# Nanobody substitutions against zebrafish Band 4.1-like protein 4

The target is Band 4.1-like protein 4 (epb41l4a) from Danio rerio.

Target sequence, possibly a single domain: FYCEVLLLDESKLILTTQQQGIKKSTRGSVVLDYVFSHVNLAETEYFGVRYCDRSHQTFWLDPSKTLAEHKDLIATGPPYTLYFGVKFYAEDPGKLKEEITRYQFFLQVKQDVLQGRLPCAFNISAQLAALAIQSELGDYDPYKHTAGYVSEYRFVPDQKEDLEDSIEQIHKTLLGQVPAEAENNYLAIAKTLEMYGVDLHPVFGEKQAEYFLGLTPVGVVVYKNKTQVGKYFWPRITKVYFKETQFELRVLGRDCNETSFFFDAASKTACKNLWKCCVEHHTFFRMPE

Starting nanobody, numbered sequentially along the chain: ELQLVESGGGLVQAGGSLTVSCAASGFTFSDYAMGWSRQAPGKERELVAGITSGGYTYYADTVKGRFTISRDNAKNTLYLQMNSLKPEDTAMYYCAAGDEGTYVIHPSEYDYWGQGTQVTVSG

In silico complex, binder last:
Amino acid sequence: FYCEVLLLDESKLILTTQQQGIKKSTRGSVVLDYVFSHVNLAETEYFGVRYCDRSHQTFWLDPSKTLAEHKDLIATGPPYTLYFGVKFYAEDPGKLKEEITRYQFFLQVKQDVLQGRLPCAFNISAQLAALAIQSELGDYDPYKHTAGYVSEYRFVPDQKEDLEDSIEQIHKTLLGQVPAEAENNYLAIAKTLEMYGVDLHPVFGEKQAEYFLGLTPVGVVVYKNKTQVGKYFWPRITKVYFKETQFELRVLGRDCNETSFFFDAASKTACKNLWKCCVEHHTFFRMPE
Amino acid sequence: ELQLVESGGGLVQAGGSLTVSCAASGFTFSDYAMGWSRQAPGKERELVAGITSGGYTYYADTVKGRFTISRDNAKNTLYLQMNSLKPEDTAMYYCAAGDEGTYVIHPSEYDYWGQGTQVTVSG
């Protein structure tokens, strides 16, 4: 057994039979514990390890199953590639107890912005990128940071010169912010964005109309043509059900009447994964603190 | 045929603890979602706790922090550990089962029920 776990700082953790005794009979929790120890996390409940199948669908490694029971993972290797990341996005990352936890959230959200999963308007993009530069480079220094220095870094998917100029001007205003402070300020802004912590799943409605279900810290959001067309908070969700490719979400309205929404996933595997992720979100965000 | 048989009910003092069990037969237990519901005299049946086929648990607000649902797939048995019991917890407790895809808050959505075990909390 040979796998690479890609971490959020772009480094790798190599796990093998020879070094850690990892076998196909090993449970996912053991792999997770190696990763959590490596990055020094105590607040591990927010995090997981994911993998991609040959069809580019993503799944979370199940801590209670053996690696052999992850059939779509086993089919991809050896070698195997795993991705460490935030599974459950805290509504307020500033309330996370440990700085190392907030740092990992910062790295994840920075990646979400860079890869376009967390869209930002121009002004917000400039603020976030300036805070990321402050964390990485420290205070603006005209002897180190010559004209065009921002262009050496990537913060957003479509990074043009006018954005880079704005980033530089904001960086000059951040003198004295230490890395942890800049990272916390980054998260304080990012948590307010619409797509913060949204796990999107493609589904089909009536007449095979395309929708996305977004699993979020507050509930399930339904999107059509990138527009929110429904939002159902976790406390109002009374049923999450799947059979074959059909997914059912039942919600309790303010009038105490229940309404069921039905969607089809592209495959049985996609449907079960959507269901599992939805149940996991409901369980996590309904737990007493 | 699918059968659910509850046991372990009884009389207990307020503040006390009790465990109820549900023995299941006639189906592949590990493929089913399981739950506990309860019904007090003159009241509607309400969900107490549920556990999915994959082991994810959820609880009614009235029992969170006091009750724990668990399952032993090797013994085909569902458990409910009830701590810090109150007189309001007095009810007939029913075991319930639904197919693999079931995650529900309302008891009417389960396909199968047991006959119940009485829990009475005095004082």

All structures and binding changes here are computational predictions, not experimental observations.

## p.Thr102Val

The starting nanobody is the first reference, the best design so far. This substitution replaces its CDR3 residue Thr102, which only grazes target Val240, Tyr241 and Trp275. Predicted affinity stays about the same, and the reference is kept.

Val102 rests against target Tyr241, while binder Tyr56 and Ile105 gain contacts and binder Val104 loses its contact with target Lys239. These shifts may cancel out.

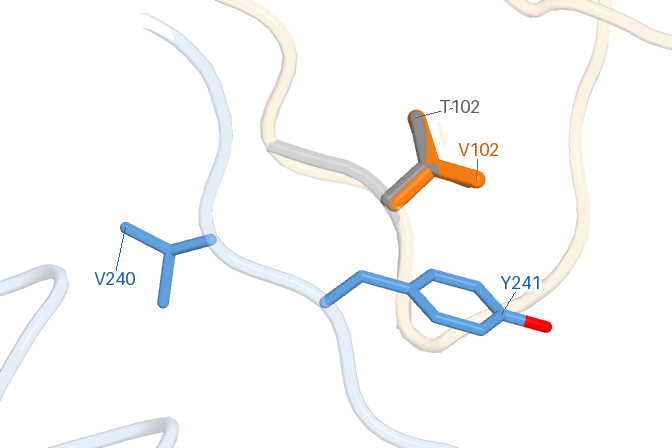
p.Thr102Val beside target Val240 and Tyr241, with the old side chain gray, the new one orange and target residues blue. These views use one predicted model apiece and draw its polar contacts as dashes; the text counts only contacts that most of the models share.

## p.Asp31Tyr, p.Val104Thr and p.Ser108Asp

Binder Val104 in CDR3 lies against target Lys239; Asp31 in CDR1 and Ser108 in CDR3 make no stable contact. Of the two designs, the better predicted binder is the reference, by far.

The variant has no reliably modelled binding position, so contacts cannot show which substitution is responsible. It is set aside.

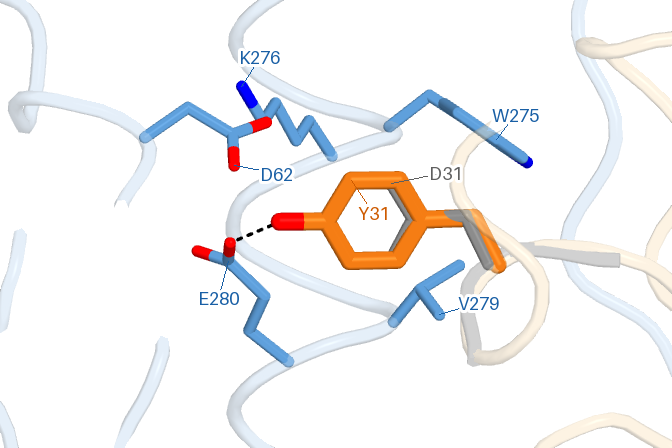
p.Asp31Tyr with target Asp62, Trp275, Lys276, Val279 and Glu280, the old binder superimposed on the new pose.

## p.Val104Thr

Binder Val104, against target Lys239, now changes alone. With threonine in place, the nanobody is expected to bind far better, and this variant becomes the reference.

Thr104 keeps the Lys239 contact and adds a hydrogen bond to the backbone of target Thr238. Binder His106 also gains one to target Glu258. Threonine probably suits this strand because it preserves valine's branched shape while offering a hydroxyl. The previous loss therefore seems to involve the other substitutions.

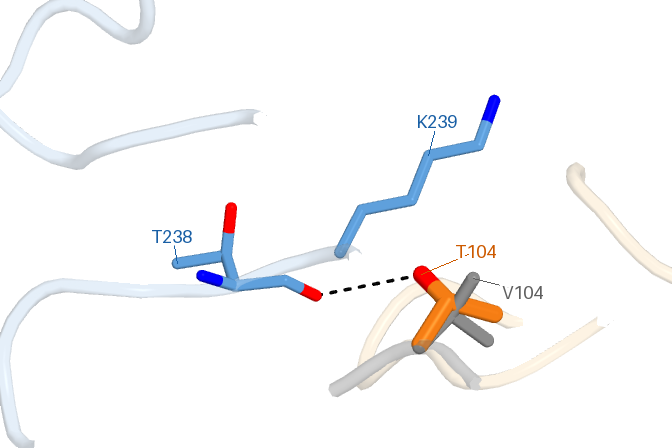
p.Val104Thr beside target Thr238 and Lys239.

## p.Tyr103Val

Binder Tyr103 in CDR3 pairs its backbone with target Val240, nestles against Val240, Val279 and His282, and hydrogen-bonds to His282 and Thr283. The predicted outcome for valine is a large loss of affinity, so Tyr103 stays.

The variant cannot be placed with confidence. Valine, short and without a hydroxyl, presumably cannot bridge the target's strand and helix as tyrosine does.

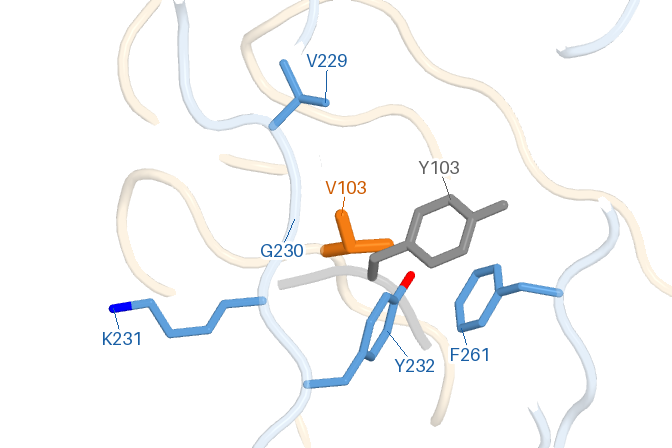
p.Tyr103Val with target Val229, Gly230, Lys231, Tyr232 and Phe261, the old binder superimposed on the new pose.

## p.Gly54Ser and p.Ser108Glu

Neither binder Gly54 in CDR2 nor Ser108 touches the target consistently. With both substitutions, predicted binding holds roughly steady, and the reference stands.

Ser54 only brushes target Trp275 and Lys276, and Glu108 finds no partner, so the interface appears to gain little.

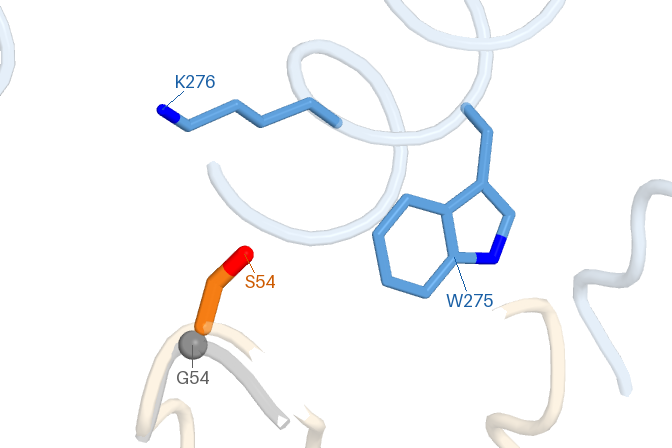
p.Gly54Ser beside target Trp275 and Lys276.

## p.Gly54Ser and p.Ser108Asp

The same two unengaged binder residues change, this time with aspartate at 108. Predicted affinity stays about the same, and neither substitution is kept.

Ser54 skims target Ser64 and Lys276, and Asp108 makes no lasting contact. Added packing elsewhere, including binder Tyr58 against target Arg286, brings no evident benefit. Tolerance of Asp108 here casts suspicion on Tyr31 in the earlier triple variant.

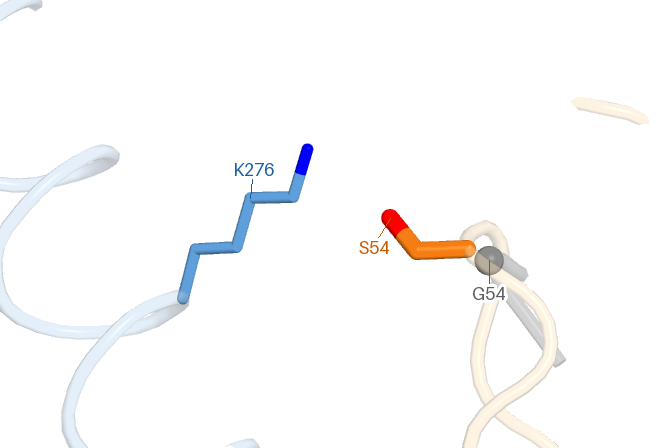
p.Gly54Ser beside target Lys276.

## p.Gly101Tyr

The backbone of binder Gly101 in CDR3 hydrogen-bonds to target Trp275 and to the backbone of target Phe242. Between reference and variant, the reference is by far the better predicted binder, and Gly101 remains.

No dependable pose emerges. Glycine probably lets the loop approach the target strand closely, leaving no room for an aromatic ring.

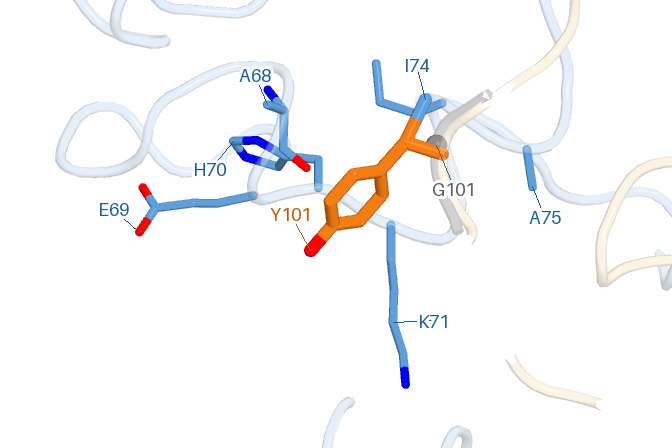
p.Gly101Tyr with target Ala68, Glu69, His70, Lys71, Ile74 and Ala75, the old binder superimposed on the new pose.

## p.Ser108Glu

Binder Ser108, which has no regular target partner, changes alone. With glutamate in place, the nanobody is predicted to bind slightly better, making this the reference.

Glu108 also stays out of stable contact. The contacts do not explain the small gain, which does not appear alongside Ser54.

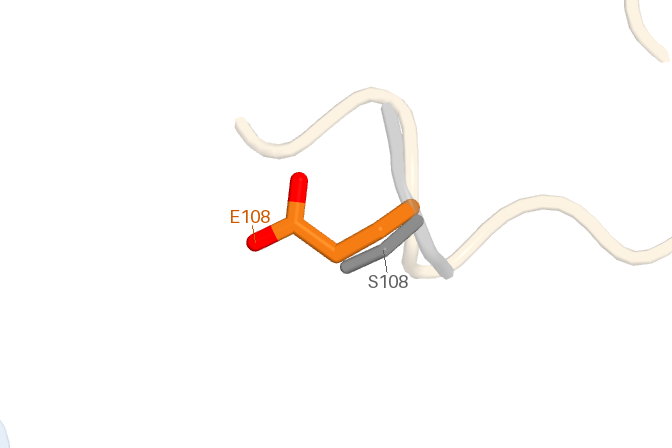
p.Ser108Glu, with no target residue near enough to draw.

## p.Tyr56Trp and p.Glu108Asp

Binder Tyr56 in CDR2 lies against target Val279 and Glu280 and hydrogen-bonds to the latter; binder Glu108 is unengaged. The predicted outcome for the pair is a loss of affinity, and both are dropped.

Trp56 keeps that hydrogen bond and meets target Phe88, Glu280 and Thr283, while Asp108 remains free. However, binder Gly101 loses its backbone bond to target Phe242, and binder Thr52 and Tyr58 lose their packing against target Trp275 and His282, respectively. The larger ring may displace the loops, though neither substitution is isolated.

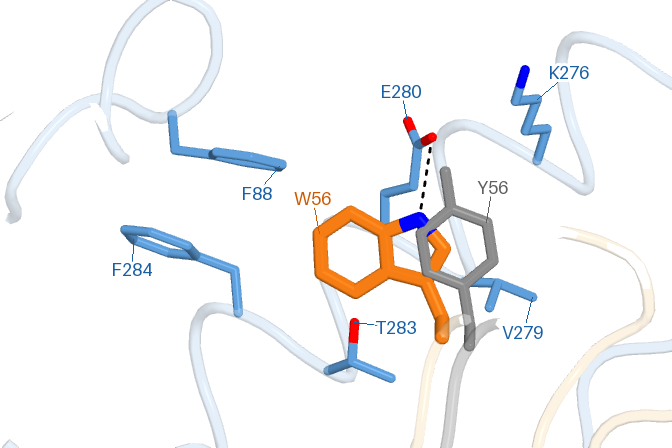
p.Tyr56Trp among target Phe88, Lys276, Val279, Glu280, Thr283 and Phe284.

## p.Gly54Glu, p.Tyr58Trp and p.Lys64Ser

In the binder's CDR2, Gly54 has no stable contact and Tyr58 leans on target His282. Framework Lys64 grazes target Arg286, Met287 and Pro288. With these substitutions, modelled binding improves, and all three enter the reference.

Glu54 forms salt bridges with target Lys65, Lys272 and Lys276, despite the like charge of nearby target Asp62. Trp58 contacts target Thr238 and His282, and Ser64 is unengaged. Charge pairing with the lysines, unavailable to serine at 54, is a plausible cause, but the contributions cannot be separated.

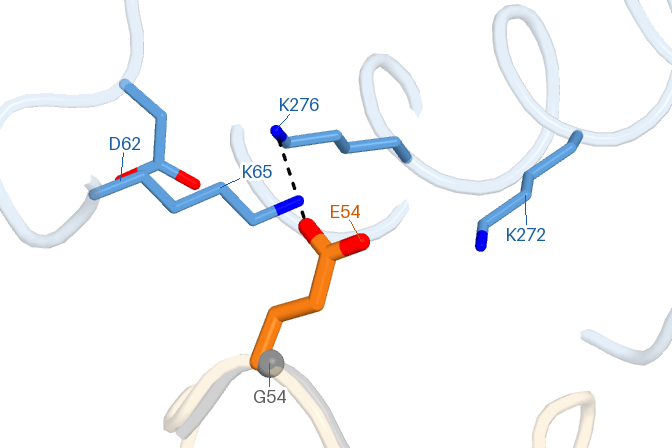
p.Gly54Glu among target Asp62, Lys65, Lys272 and Lys276.

## p.Gly50Tyr, p.Tyr56Ala and p.Trp58Tyr

In the binder's CDR2, Gly50 has no stable contact, Tyr56 engages target Val279 and Glu280, and Trp58 rests on target Thr238 and His282. Predicted affinity for this variant goes down, leaving the reference unchanged.

Tyr50 finds no target partner, Ala56 merely brushes target Val279 and Thr283, and Tyr58 meets target Arg286. Binder Tyr103 and Thr104 lose their hydrogen bonds to target Thr283 and Thr238, respectively, suggesting that the substitutions together disturb CDR3.

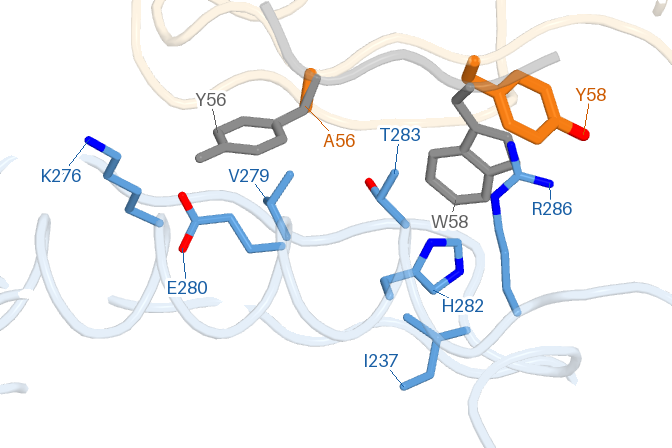
p.Tyr56Ala and p.Trp58Tyr with target residues including Val279, Glu280, His282, Thr283 and Arg286.

## p.Gly50Thr, p.Tyr56Ala, p.Trp58Tyr and p.Ile105Leu

The same CDR2 positions change, now with threonine at 50. So does binder Ile105 in CDR3, which touches target Thr238 and pairs with its backbone. Of the two designs, the variant is the slightly better predicted binder and becomes the reference.

Thr50 has no stable target contact, Ala56 and Leu105 touch only lightly, and Tyr58 lies against target His282. Binder Glu54 gains packing against target Trp275, as in the preceding variant, but here Tyr103 and Thr104 keep their hydrogen bonds. The two variants differ only at 50 and 105, so avoiding tyrosine at 50 may matter.

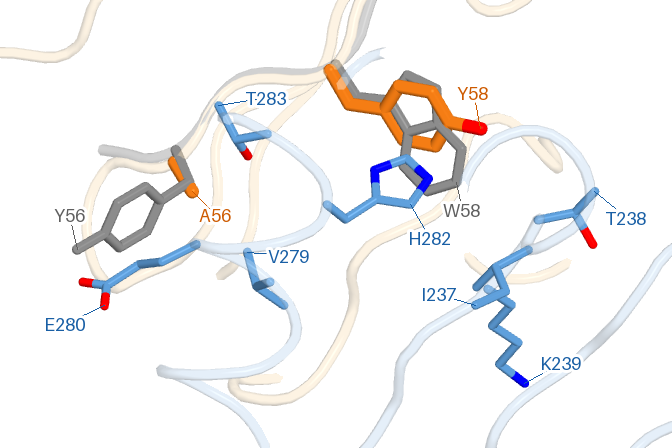
p.Trp58Tyr and p.Tyr56Ala with target residues including Thr238, Val279, Glu280, His282 and Thr283.

## p.Thr50Leu, p.Leu105Ile and p.His106Trp

Binder Thr50 is unengaged, Leu105 grazes target Thr238, and His106 in CDR3 hydrogen-bonds to target Glu258. With these substitutions in place, the nanobody is expected to bind about equally well, so the reference stays.

Leu50 finds no partner, Ile105 restores packing and backbone pairing with Thr238, and Trp106 touches Thr238 and Glu258, hydrogen-bonding to the latter. Binder Tyr103 loses its bond to target Thr283, which may offset these gains.

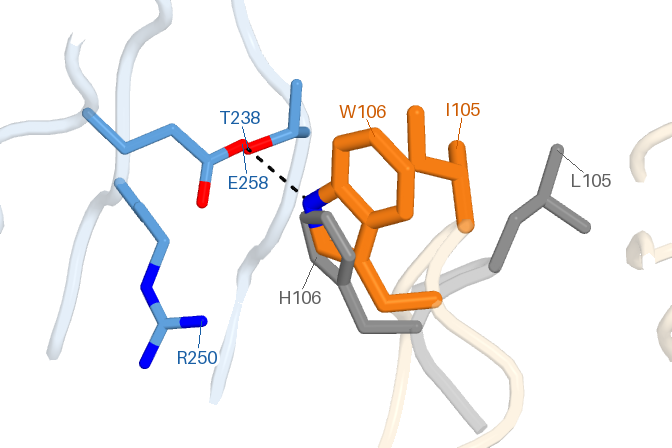
p.His106Trp and p.Leu105Ile beside target Thr238, Arg250 and Glu258.

## p.Thr50Met, p.Gly55Arg and p.Leu105Ile

Binder Thr50 and Gly55 in CDR2 lack stable contacts, and Leu105 skims target Thr238. With this trio, computed binding holds about steady, and none is carried forward.

Met50 stays unengaged, Arg55 just reaches target Ser64, and Ile105 again pairs with Thr238. Possibly balancing this, binder Tyr58 loses its packing against target His282, and Tyr103 its bond to target Thr283.

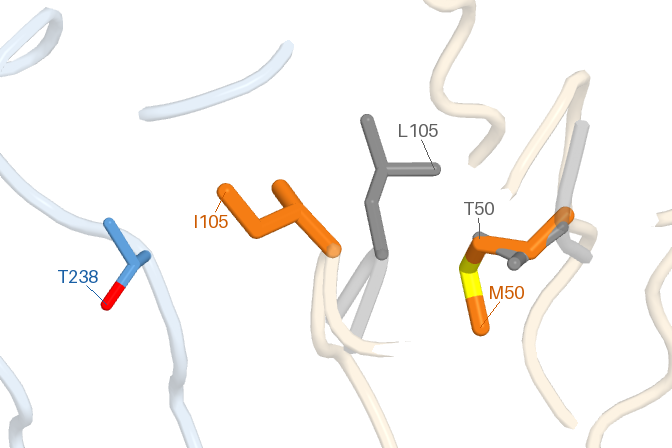
p.Leu105Ile and p.Thr50Met, shown with target Thr238.

## The final design and what the target favors

The best design carries p.Gly50Thr, p.Gly54Glu, p.Tyr56Ala, p.Lys64Ser, p.Val104Thr, p.Ile105Leu and p.Ser108Glu. It is predicted to bind far better than the starting nanobody, through a confidently modelled interface.

Final sequence: ELQLVESGGGLVQAGGSLTVSCAASGFTFSDYAMGWSRQAPGKERELVATITSEGATYYADTVSGRFTISRDNAKNTLYLQMNSLKPEDTAMYYCAAGDEGTYTLHPEEYDYWGQGTQVTVSG

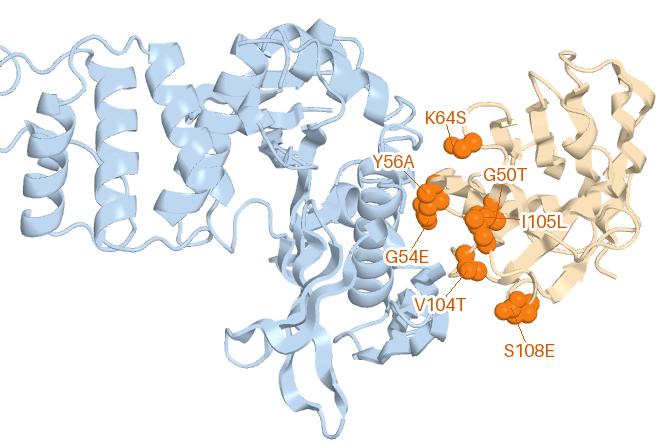
The final complex, with the target pale blue, the binder pale orange and side chains that differ from the start as orange spheres.

The predictions favor a CDR3 that pairs its backbone with the target strand from Thr238 to Phe242. That appears to call for glycine at binder position 101, a tyrosine at 103 reaching the neighboring helix, and a small hydroxyl-bearing residue at 104, where threonine gives the clearest isolated gain. Binder Asp99 and His106 add hydrogen bonds to target Tyr241 and Glu258, respectively.

They also favor acidic side chains facing the target's basic ones: binder Glu54 toward Lys65, Lys272 and Lys276, Glu100 toward Lys272, and Glu109 toward Lys239 and Arg250, although none is tested alone. In CDR2, Thr52 and an aromatic residue at 58 cover target Trp275 and His282. Binder positions 102, 105 and 108 seem tolerant of modest changes.

The predictions disfavor bulk at 101 and shortening Tyr103. Tyrosine at 31 or 50 and tryptophan at 56 are also suspect, though each appears only in combination. Extra contacts seem to offer little when they come at the cost of CDR3's central hydrogen bonds.